# Designing an antibody Fv against a plasmid stabilization system protein

The target, a plasmid stabilization system protein, offers a largely helical site where aromatic and aliphatic side chains lie among acids and arginines. Covering the nonpolar groups is favorable, but it also strips water from the charges beside them, and a binder has to balance the two effects. All structures and changes in binding described here are predictions, not measurements.

Target sequence: MTGYDFHPEARFDLDEIWEFIRADNLDAADRMIAEILSRIRALVPFPGQGHRRPDLTSRPLRFILVREYLIAYAPDEKPLWVVAVMHGRRSPRVMAAILRSREGRA

Starting Fv: VH: QVQLVQSGAEVKKPGASVKVSCKASGYSNSILGIHWVRQAPGQGLEWMGYIMPVLDDTKYNEKFKGKATMTSDTSASTAYMELSSLRSDDTAVYYCARFVRGGRSFAYWGQGTTVTVSS VL: DIVMTQSPSTLSASVGDRVTITCKASQSIDKKLAWYQQKPGKAPKLLISDATSLQSGVPSRFSGSGSGTEFTLTISSLQPDDFATYFCQQTLDFLLTFGQGTKLEIK

Folding the sequences together gives this model.
């Protein structure tokens, strides 16, 4: 039991990130996924680390950046609930729409 | 290019089990998100579930919980799908598949494994 | 579950014909829809993603349209290679679901 879990679509986000990077560099793709997972594991004991984004959502979500990727998570859920892993250059409107579509657990 | 090569056809009796393999090859030695899709004879396609070994994560279509078990062997770049307590209506072709880059459409498919359950 | 319903179930046509296959979703899926072609004994082949985006290597006679709940796949001038079964799939919801298929037969 890892102390965190993913919205089903967040798992697909990770698959998309890996596929995008591996087109150019397989080892970099594997390292990026490992780094994202390591950062998420570090949130479990200290879920308040991330910051709020009221421009993206009114939900009690927090956000943390890992390189170019923004991780959206619910710090008060048990287990800690990862909602999305999105490229940080996406427009705030697109990110907000993604988060709205992922309300609740799968 | 990613290639998905599945194990050969199986004929089983009701009550038996079967384990289908899907070996990923191409640019990577890693097993990534592998989906399983079933197609009964003359029927459409049904998504069964997904395994992502890097996450140690598996999700099932609720219809197939208790029927299907998805596992992997990362050292062999192989995903497995086991069907238990086989019935005649489990007769189908079972595909492994992967998403297209940047989407949730299946661009990569294995050749399919025919499982026939007959008395 | 998002139910995908295709029409017609079977379509007979001749080489050179323009054909249209319809796919309805039980709720709005925006443009999150894919189309596949499948020939007997073969795995499905992705033709179109996001309702309208043609996959690399797919002939330009194939086109997709629609959004929300109604979608169409159009083949502008049928070729012999196009006789196959066609499936739609919604890609919005985690529980991925497919239409029941449309068999395109030679007349």
């Amino acid at each position: 039991m890892t102390g965190y879990d993913f919205h089903p679509e967040a798992r697909f986000d990770l698959d998309e990130i890996w596929e995008f990077i591996r087109a150019d560099n397989l080892d970099a793709a594997d390292r990026m996924i490992a780094e994202i997972l390591s950062r998420i594991r570090a949130l479990v004991p200290f879920p308040g680390q991330g910051h709020r984004r009221p421009d993206l959502t009114s939900r009690p979500l927090r956000f943390i950046l890992v390189r170019e990727y923004l991780i959206a998570y619910a710090p008060d859920e048990k287990p800690l609930w990862v909602v999305a892993v999105m490229h940080g250059r996406r427009s705030p409107r697109v990110m907000a729409a993604i988060l709205r579509s992922r309300e609740g657990r799968a | 290019q990613v290639q998905l090569v599945q194990s050969g056809a199986e004929v089983k009796k009701p009550g038996a089990s079967v384990k289908v393999s899907c070996k990923a090859s191409g640019y990577s030695n890693s097993i990534l998100g592998i989906h399983w899709v079933r197609q009964a004879p003359g029927q459409g396609l049904e998504w069964m579930g997904y395994i992502m070994p890097v996450l140690d994560d598996t999700k099932y279509n609720e219809k197939f919980k208790g029927k299907a078990t998805m596992t992997s062997d990362t050292s062999a770049s192989t995903a497995y799908m086991e069907l238990s307590s086989l019935r005649s209506d489990d007769t189908a072709v079972y595909y492994c598949a992967r998403f297209v880059r940047g989407g949730r459409s299946f661009a990569y498919w294995g050749q399919g494994t025919t499982v026939t359950v007959s008395s | 579950d998002i139910v995908m319903t295709q029409s017609p179930s079977t379509l007979s046509a001749s080489v050179g014909d323009r054909v249209t296959i319809t796919c309805k979703a039980s709720q709005s899926i925006d443009k999150k829809l894919a189309w596949y072609q499948q020939k007997p004994g073969k795995a499905p082949k992705l033709l179109i993603s996001d309702a309208t985006s043609l996959q690399s290597g797919v002939p330009s006679r194939f086109s997709g349209s629609g959004s929300g709940t109604e979608f169409t796949l159009t083949i502008s001038s049928l070729q012999p290679d196009d006789f196959a079964t066609y499936f739609c799939q919604q890609t919005l919801d985690f529980l991925l679901t497919f239409g029941q298929g449309t068999k395109l037969e030679i007349k």

HC and LC mark the binder's heavy and light chains, each numbered sequentially rather than by an antibody convention. At the start, HC His35, HC Tyr50, HC Phe99, HC Arg104 and LC Phe94 gather around target Phe12. CDR-H1 lies along target Trp18 and Arg22, CDR-H2 meets target Arg11, Leu14 and Leu37, and CDR-H3 faces the target's acidic stretch from Glu9 to Glu19. Each variant is made from the running best and compared with it.

1. HC G33L, in CDR-H1, improves predicted binding. Glycine has no side chain and only grazes target Asp15, whereas leucine rests against both Asp15 and Phe12 of the target. Elsewhere, HC Arg98 settles against target Glu19, and LC Phe94 reaches target Ala106. The leucine probably fills unused space beside the aromatic ring, burying nonpolar surface without adding a charge. The edit is carried forward.

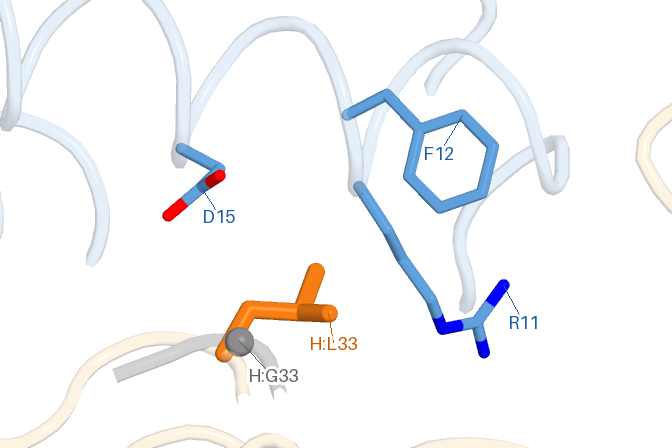
HC G33L with target Arg11, Phe12 and Asp15, showing the old residue in gray, the new side chain in orange and the target's residues in blue. Here and below, any dashes link polar atoms that lie close in one sampled model; only those that persist from model to model count as bonds in the text.

2. HC R98L, in CDR-H3, is predicted to bind more weakly. The arginine forms salt bridges with target Asp15 and Glu19. The variant cannot be placed reliably on the target, so its contacts are unknown. Leucine cannot pair with a carboxylate, however, and the loss of that charge pairing is the likely cost. HC Arg98 stays.

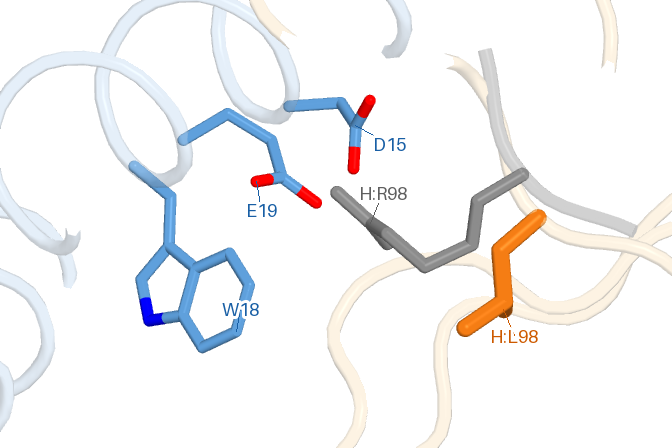
HC R98L with target Asp15, Trp18 and Glu19.

3. HC L32Y, in CDR-H1, leaves predicted binding essentially unchanged. Leucine lies against target Trp18, and tyrosine does the same. A broad indole ring can accept either an aliphatic or an aromatic neighbor, and the larger side chain apparently adds nothing useful to what leucine already supplies. The running best keeps HC Leu32.

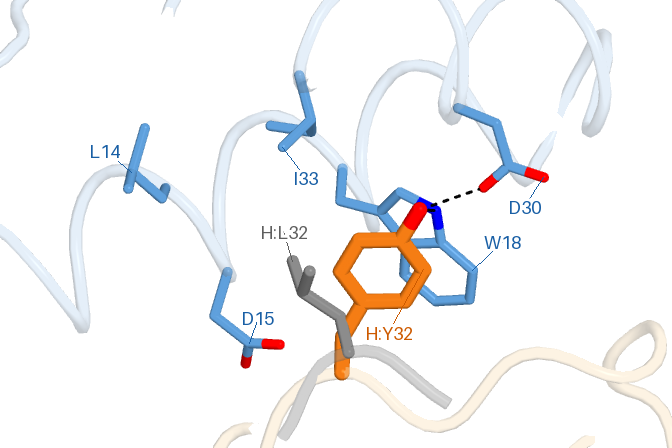
HC L32Y with target Leu14, Asp15, Trp18, Asp30 and Ile33.

4. HC L33K, in CDR-H1, brings a large predicted loss. It removes the leucine that covers target Phe12 and Asp15, and no dependable bound structure emerges for the variant. Lysine might seem a natural partner for the aspartate, but burying an ammonium group is costly unless its partners are precisely placed. Since leucine outperforms both glycine and lysine, this position appears to favor nonpolar bulk. HC Leu33 is retained.

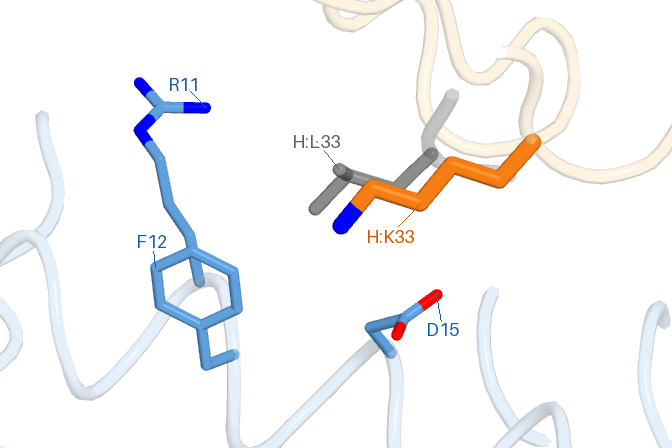
HC L33K with target Arg11, Phe12 and Asp15.

5. With HC N29Y, in CDR-H1, the variant comes out about level in the prediction. Asparagine only brushes target Asp30, and tyrosine finds no lasting partner on the target. The neighboring HC Ser30 loses its hydrogen bond to target Asp30 at no evident net cost. This suggests that HC position 29 is peripheral, and that polar groups here may be served about as well by water. The edit is not kept.

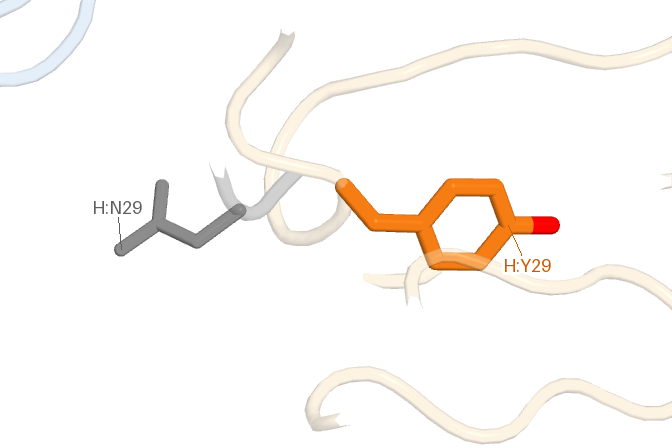
HC N29Y, with the old binder laid onto the new pose and no target residue near enough to draw.

6. HC M52E, in CDR-H2, greatly reduces predicted binding. Methionine lies against target Arg11 in the running best, and it touches target Leu14 in the starting design. The glutamate variant has no trustworthy modelled position, so any explanation rests on the old contacts. A flexible, nonpolar side chain suits a leucine and the hydrocarbon stem of an arginine, while a carboxylate in that setting probably pays more to shed water than the nearby positive charge returns. HC Met52 remains.

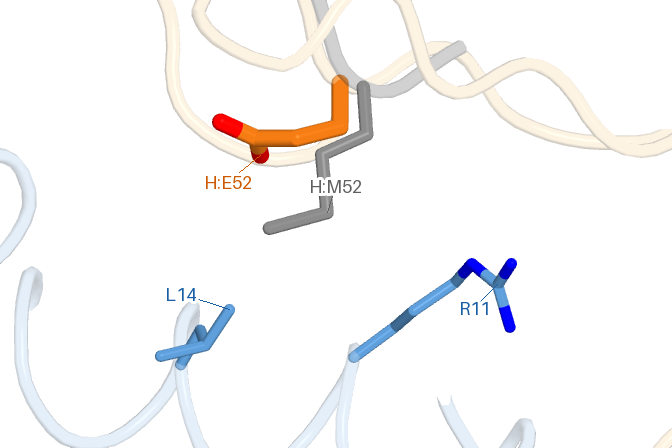
HC M52E with target Arg11 and Leu14, the variant laid onto the earlier design's pose.

7. HC D57Y, in CDR-H2, is predicted to bind much more tightly. Aspartate touches target Arg11 and forms a salt bridge with it; tyrosine lies against the same arginine and forms a hydrogen bond instead. Meanwhile, HC Arg101 replaces HC Arg98 in close packing with target Glu19, although HC Arg98 keeps its salt bridges. An aromatic ring offers arginine a broad surface and is cheaper to remove from water than a carboxylate, which may explain why giving up an ion pair pays. The running best is now HC G33L+D57Y.

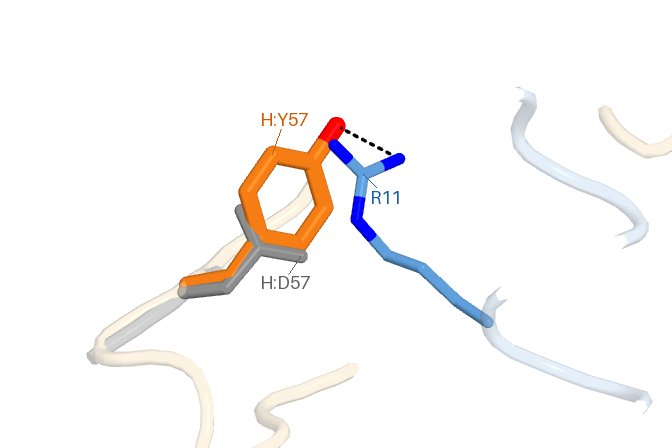
HC D57Y with target Arg11.

8. HC V54L, in CDR-H2, comes out far behind in the prediction. Valine touches target Leu37, while leucine meets target Ile33 instead. Its neighbors also change: HC Met52 loses target Leu14, and HC Leu55 loses target Arg11 and Leu14. Leucine is only one carbon larger, but it branches farther from the backbone, and that different shape seems to unseat the loop. A chemically conservative edit can still be a poor fit, and HC Val54 stays.

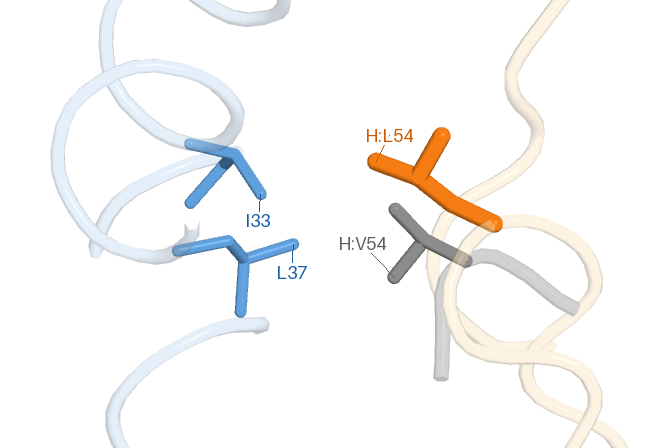
HC V54L with target Ile33 and Leu37.

9. HC S30K, in CDR-H1, makes no appreciable difference to predicted binding. Serine sits against target Trp18 in the running best, whereas lysine makes only glancing contact with target Trp18 and Asp30. HC Arg101 also loses its contact with target Glu19. No salt bridge to the aspartate appears, perhaps because the long side chain remains mobile in water. The running best keeps HC Ser30.

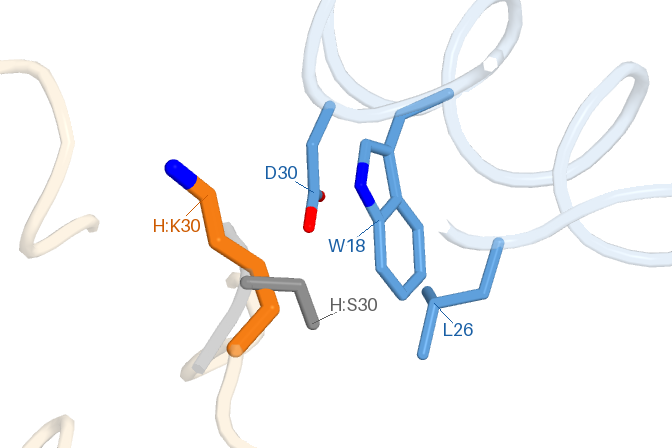
HC S30K with target Trp18, Leu26 and Asp30.

10. HC R98K, in CDR-H3, is expected to hurt binding. Lysine preserves the salt bridges to target Asp15 and Glu19, so the contacts at this position do not explain the loss, though HC Leu55 does slip away from target Leu14. Arginine's flat guanidinium group may span the acids with better hydrogen-bond geometry than lysine's compact ammonium group. Positive charge alone seems insufficient, and HC Arg98 is retained.

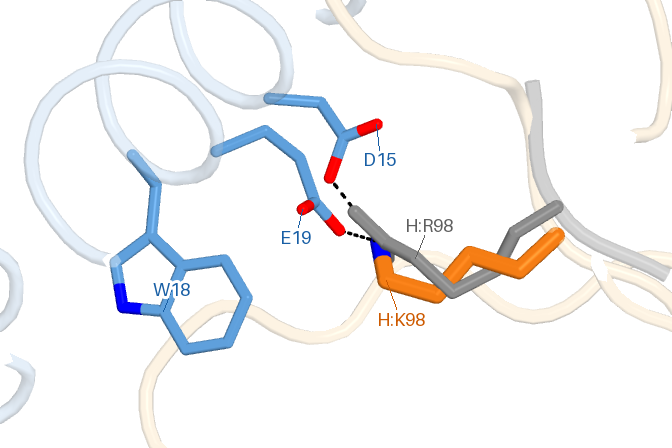
HC R98K with target Asp15, Trp18 and Glu19.

11. HC R104K, in CDR-H3, gives a predicted gain. Both side chains form a salt bridge with target Glu9 and lean on target Phe12. The differences lie nearby, where the backbone of HC Gly102 gains a hydrogen bond to target Glu16 and HC Arg101 loses contact with target Glu19. The slimmer lysine may let the loop settle more favorably while doing the same local job. The contrast with HC position 98 shows how much the same exchange depends on its surroundings. The running best becomes HC G33L+D57Y+R104K.

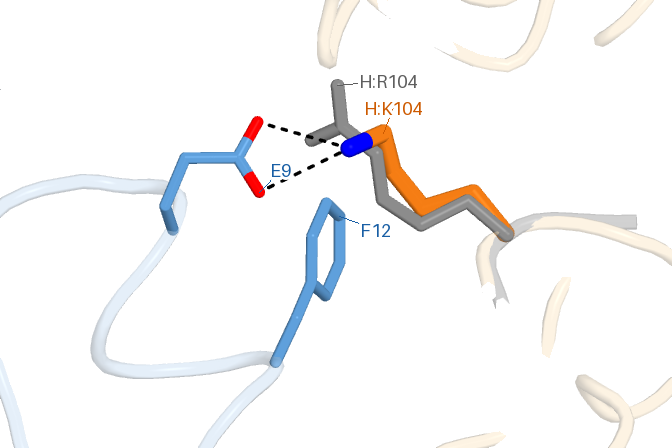
HC R104K with target Glu9 and Phe12.

12. After HC S105T, in CDR-H3, predicted binding is about the same. Neither serine nor threonine makes persistent contact with the target. Elsewhere, HC Leu32 gains target Ile33 and HC Val54 gains target Leu37, while HC Leu55 loses target Leu14. These shifts bring no net benefit, and the added methyl group presumably has no target surface to cover. The edit is left out.

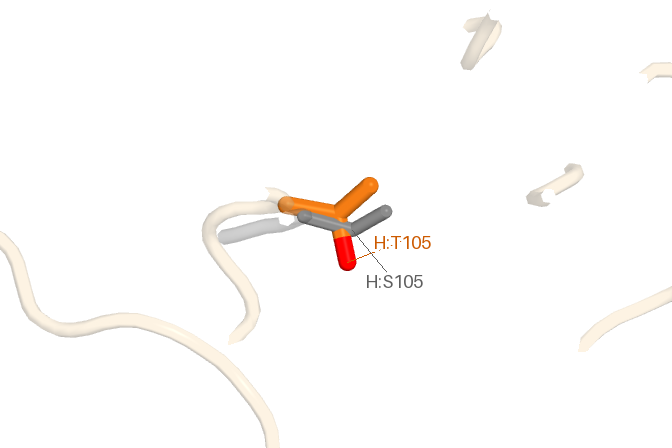
HC S105T, with no target residue near enough to draw.

13. HC H35N, in CDR-H1, reduces predicted binding. Histidine touches target Phe12, but the smaller asparagine has no stable contact with the target. HC Met52 also loses target Leu14, and the hydrogen bond from HC Gly102 to target Glu16 disappears. A new contact between LC Phe94 and target Glu9 evidently does not compensate. The histidine ring probably forms part of the wall around the phenylalanine, a role that an amide fills poorly. HC His35 stays.

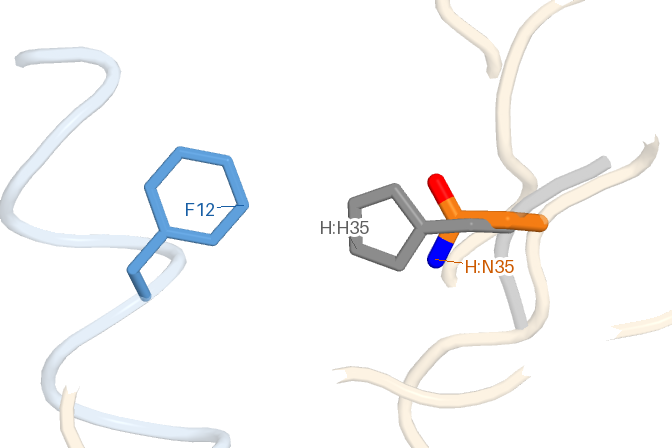
HC H35N with target Phe12.

14. HC Y57E, in CDR-H2, is predicted to bind far more weakly. In the running best, tyrosine lies against target Arg11, now without its earlier hydrogen bond. Glutamate keeps that contact and adds a salt bridge, while HC Arg98 and HC Lys104 gain packing with target Glu19 and Glu9, respectively. The contacts alone would therefore suggest the opposite result. Yet aspartate and glutamate both pair with this arginine and both trail tyrosine by a wide margin, which suggests that the ring's surface is worth more here than an opposite charge. HC Tyr57 remains.

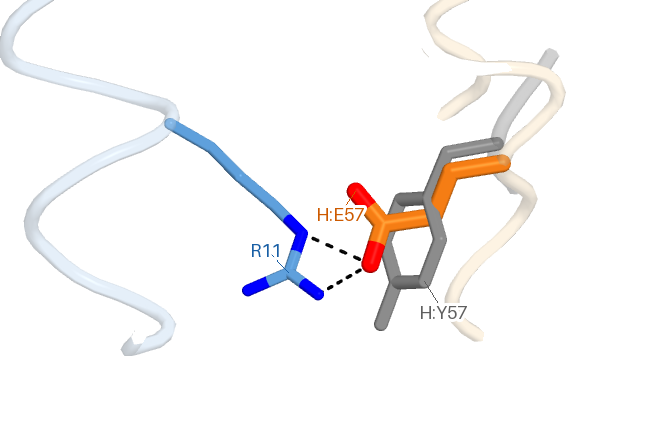
HC Y57E with target Arg11.

15. HC R98G, in CDR-H3, produces a large predicted loss. The salt bridges to target Asp15 and Glu19 vanish, and glycine has no sustained contact of its own. HC Leu55 loses target Arg11 and Leu14, and HC Gly102 loses its hydrogen bond to target Glu16, although HC Tyr50 gains target Arg11 and HC Arg101 gains target Glu19. Besides removing the charge, glycine probably leaves a gap and loosens the base of the loop, which could explain a heavier penalty than leucine or lysine incurs. The edit is discarded.

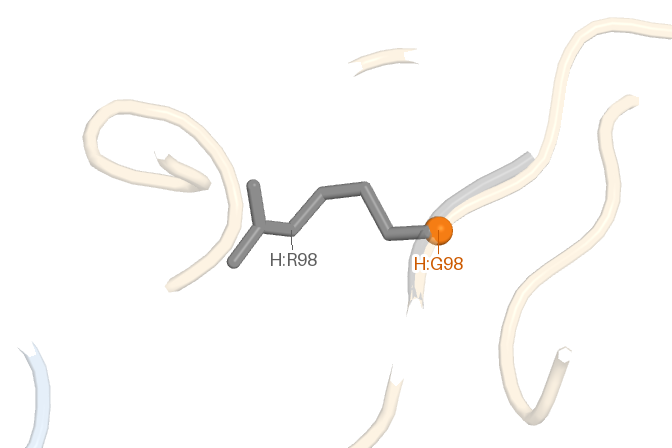
HC R98G, with the old binder laid onto the new pose and no target residue near enough to draw.

The best design overall is HC G33L+D57Y+R104K, with the LC unchanged. It comes out far ahead of the starting design in the prediction, and its interface is modelled with confidence.

Final Fv: VH: QVQLVQSGAEVKKPGASVKVSCKASGYSNSILLIHWVRQAPGQGLEWMGYIMPVLDYTKYNEKFKGKATMTSDTSASTAYMELSSLRSDDTAVYYCARFVRGGKSFAYWGQGTTVTVSS VL: DIVMTQSPSTLSASVGDRVTITCKASQSIDKKLAWYQQKPGKAPKLLISDATSLQSGVPSRFSGSGSGTEFTLTISSLQPDDFATYFCQQTLDFLLTFGQGTKLEIK

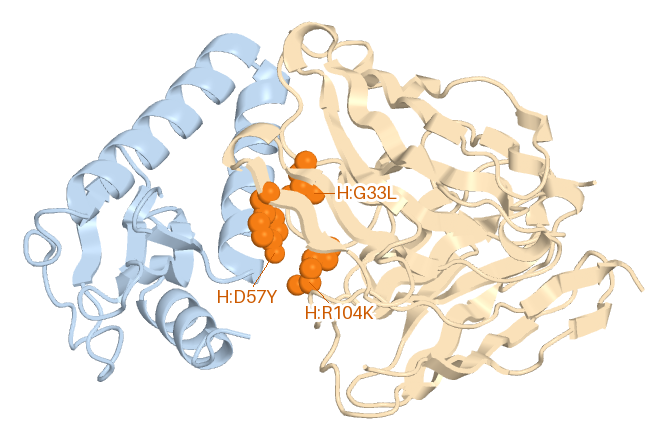
The whole final complex, with the target in pale blue, the binder in pale orange and the side chains of HC G33L+D57Y+R104K as orange spheres.

The predictions favor a binder that closely encloses target Phe12. That means a nonpolar side chain at HC Leu33 and the ring of HC His35, alongside HC Tyr50, HC Phe99 and LC Phe94, whose contributions are not tested by any edit. Around target Arg11 and the hydrophobic patch of Leu14, Ile33 and Leu37, they favor aromatic HC Tyr57, uncharged HC Met52 and compact HC Val54, with HC Leu55 completing the modelled packing.

Along the target's acidic stretch, the favored positive side chain depends on the position: HC Arg98 for target Asp15 and Glu19, and HC Lys104 for target Glu9. HC positions 29, 30, 32 and 105 tolerate the edits tried but show no predicted gain. The changes to avoid, by these predictions, are replacing HC Arg98, shrinking HC His35, enlarging HC Val54, and putting lysine at HC position 33 or an acid at HC position 52 or 57 simply because the target has an opposite charge nearby.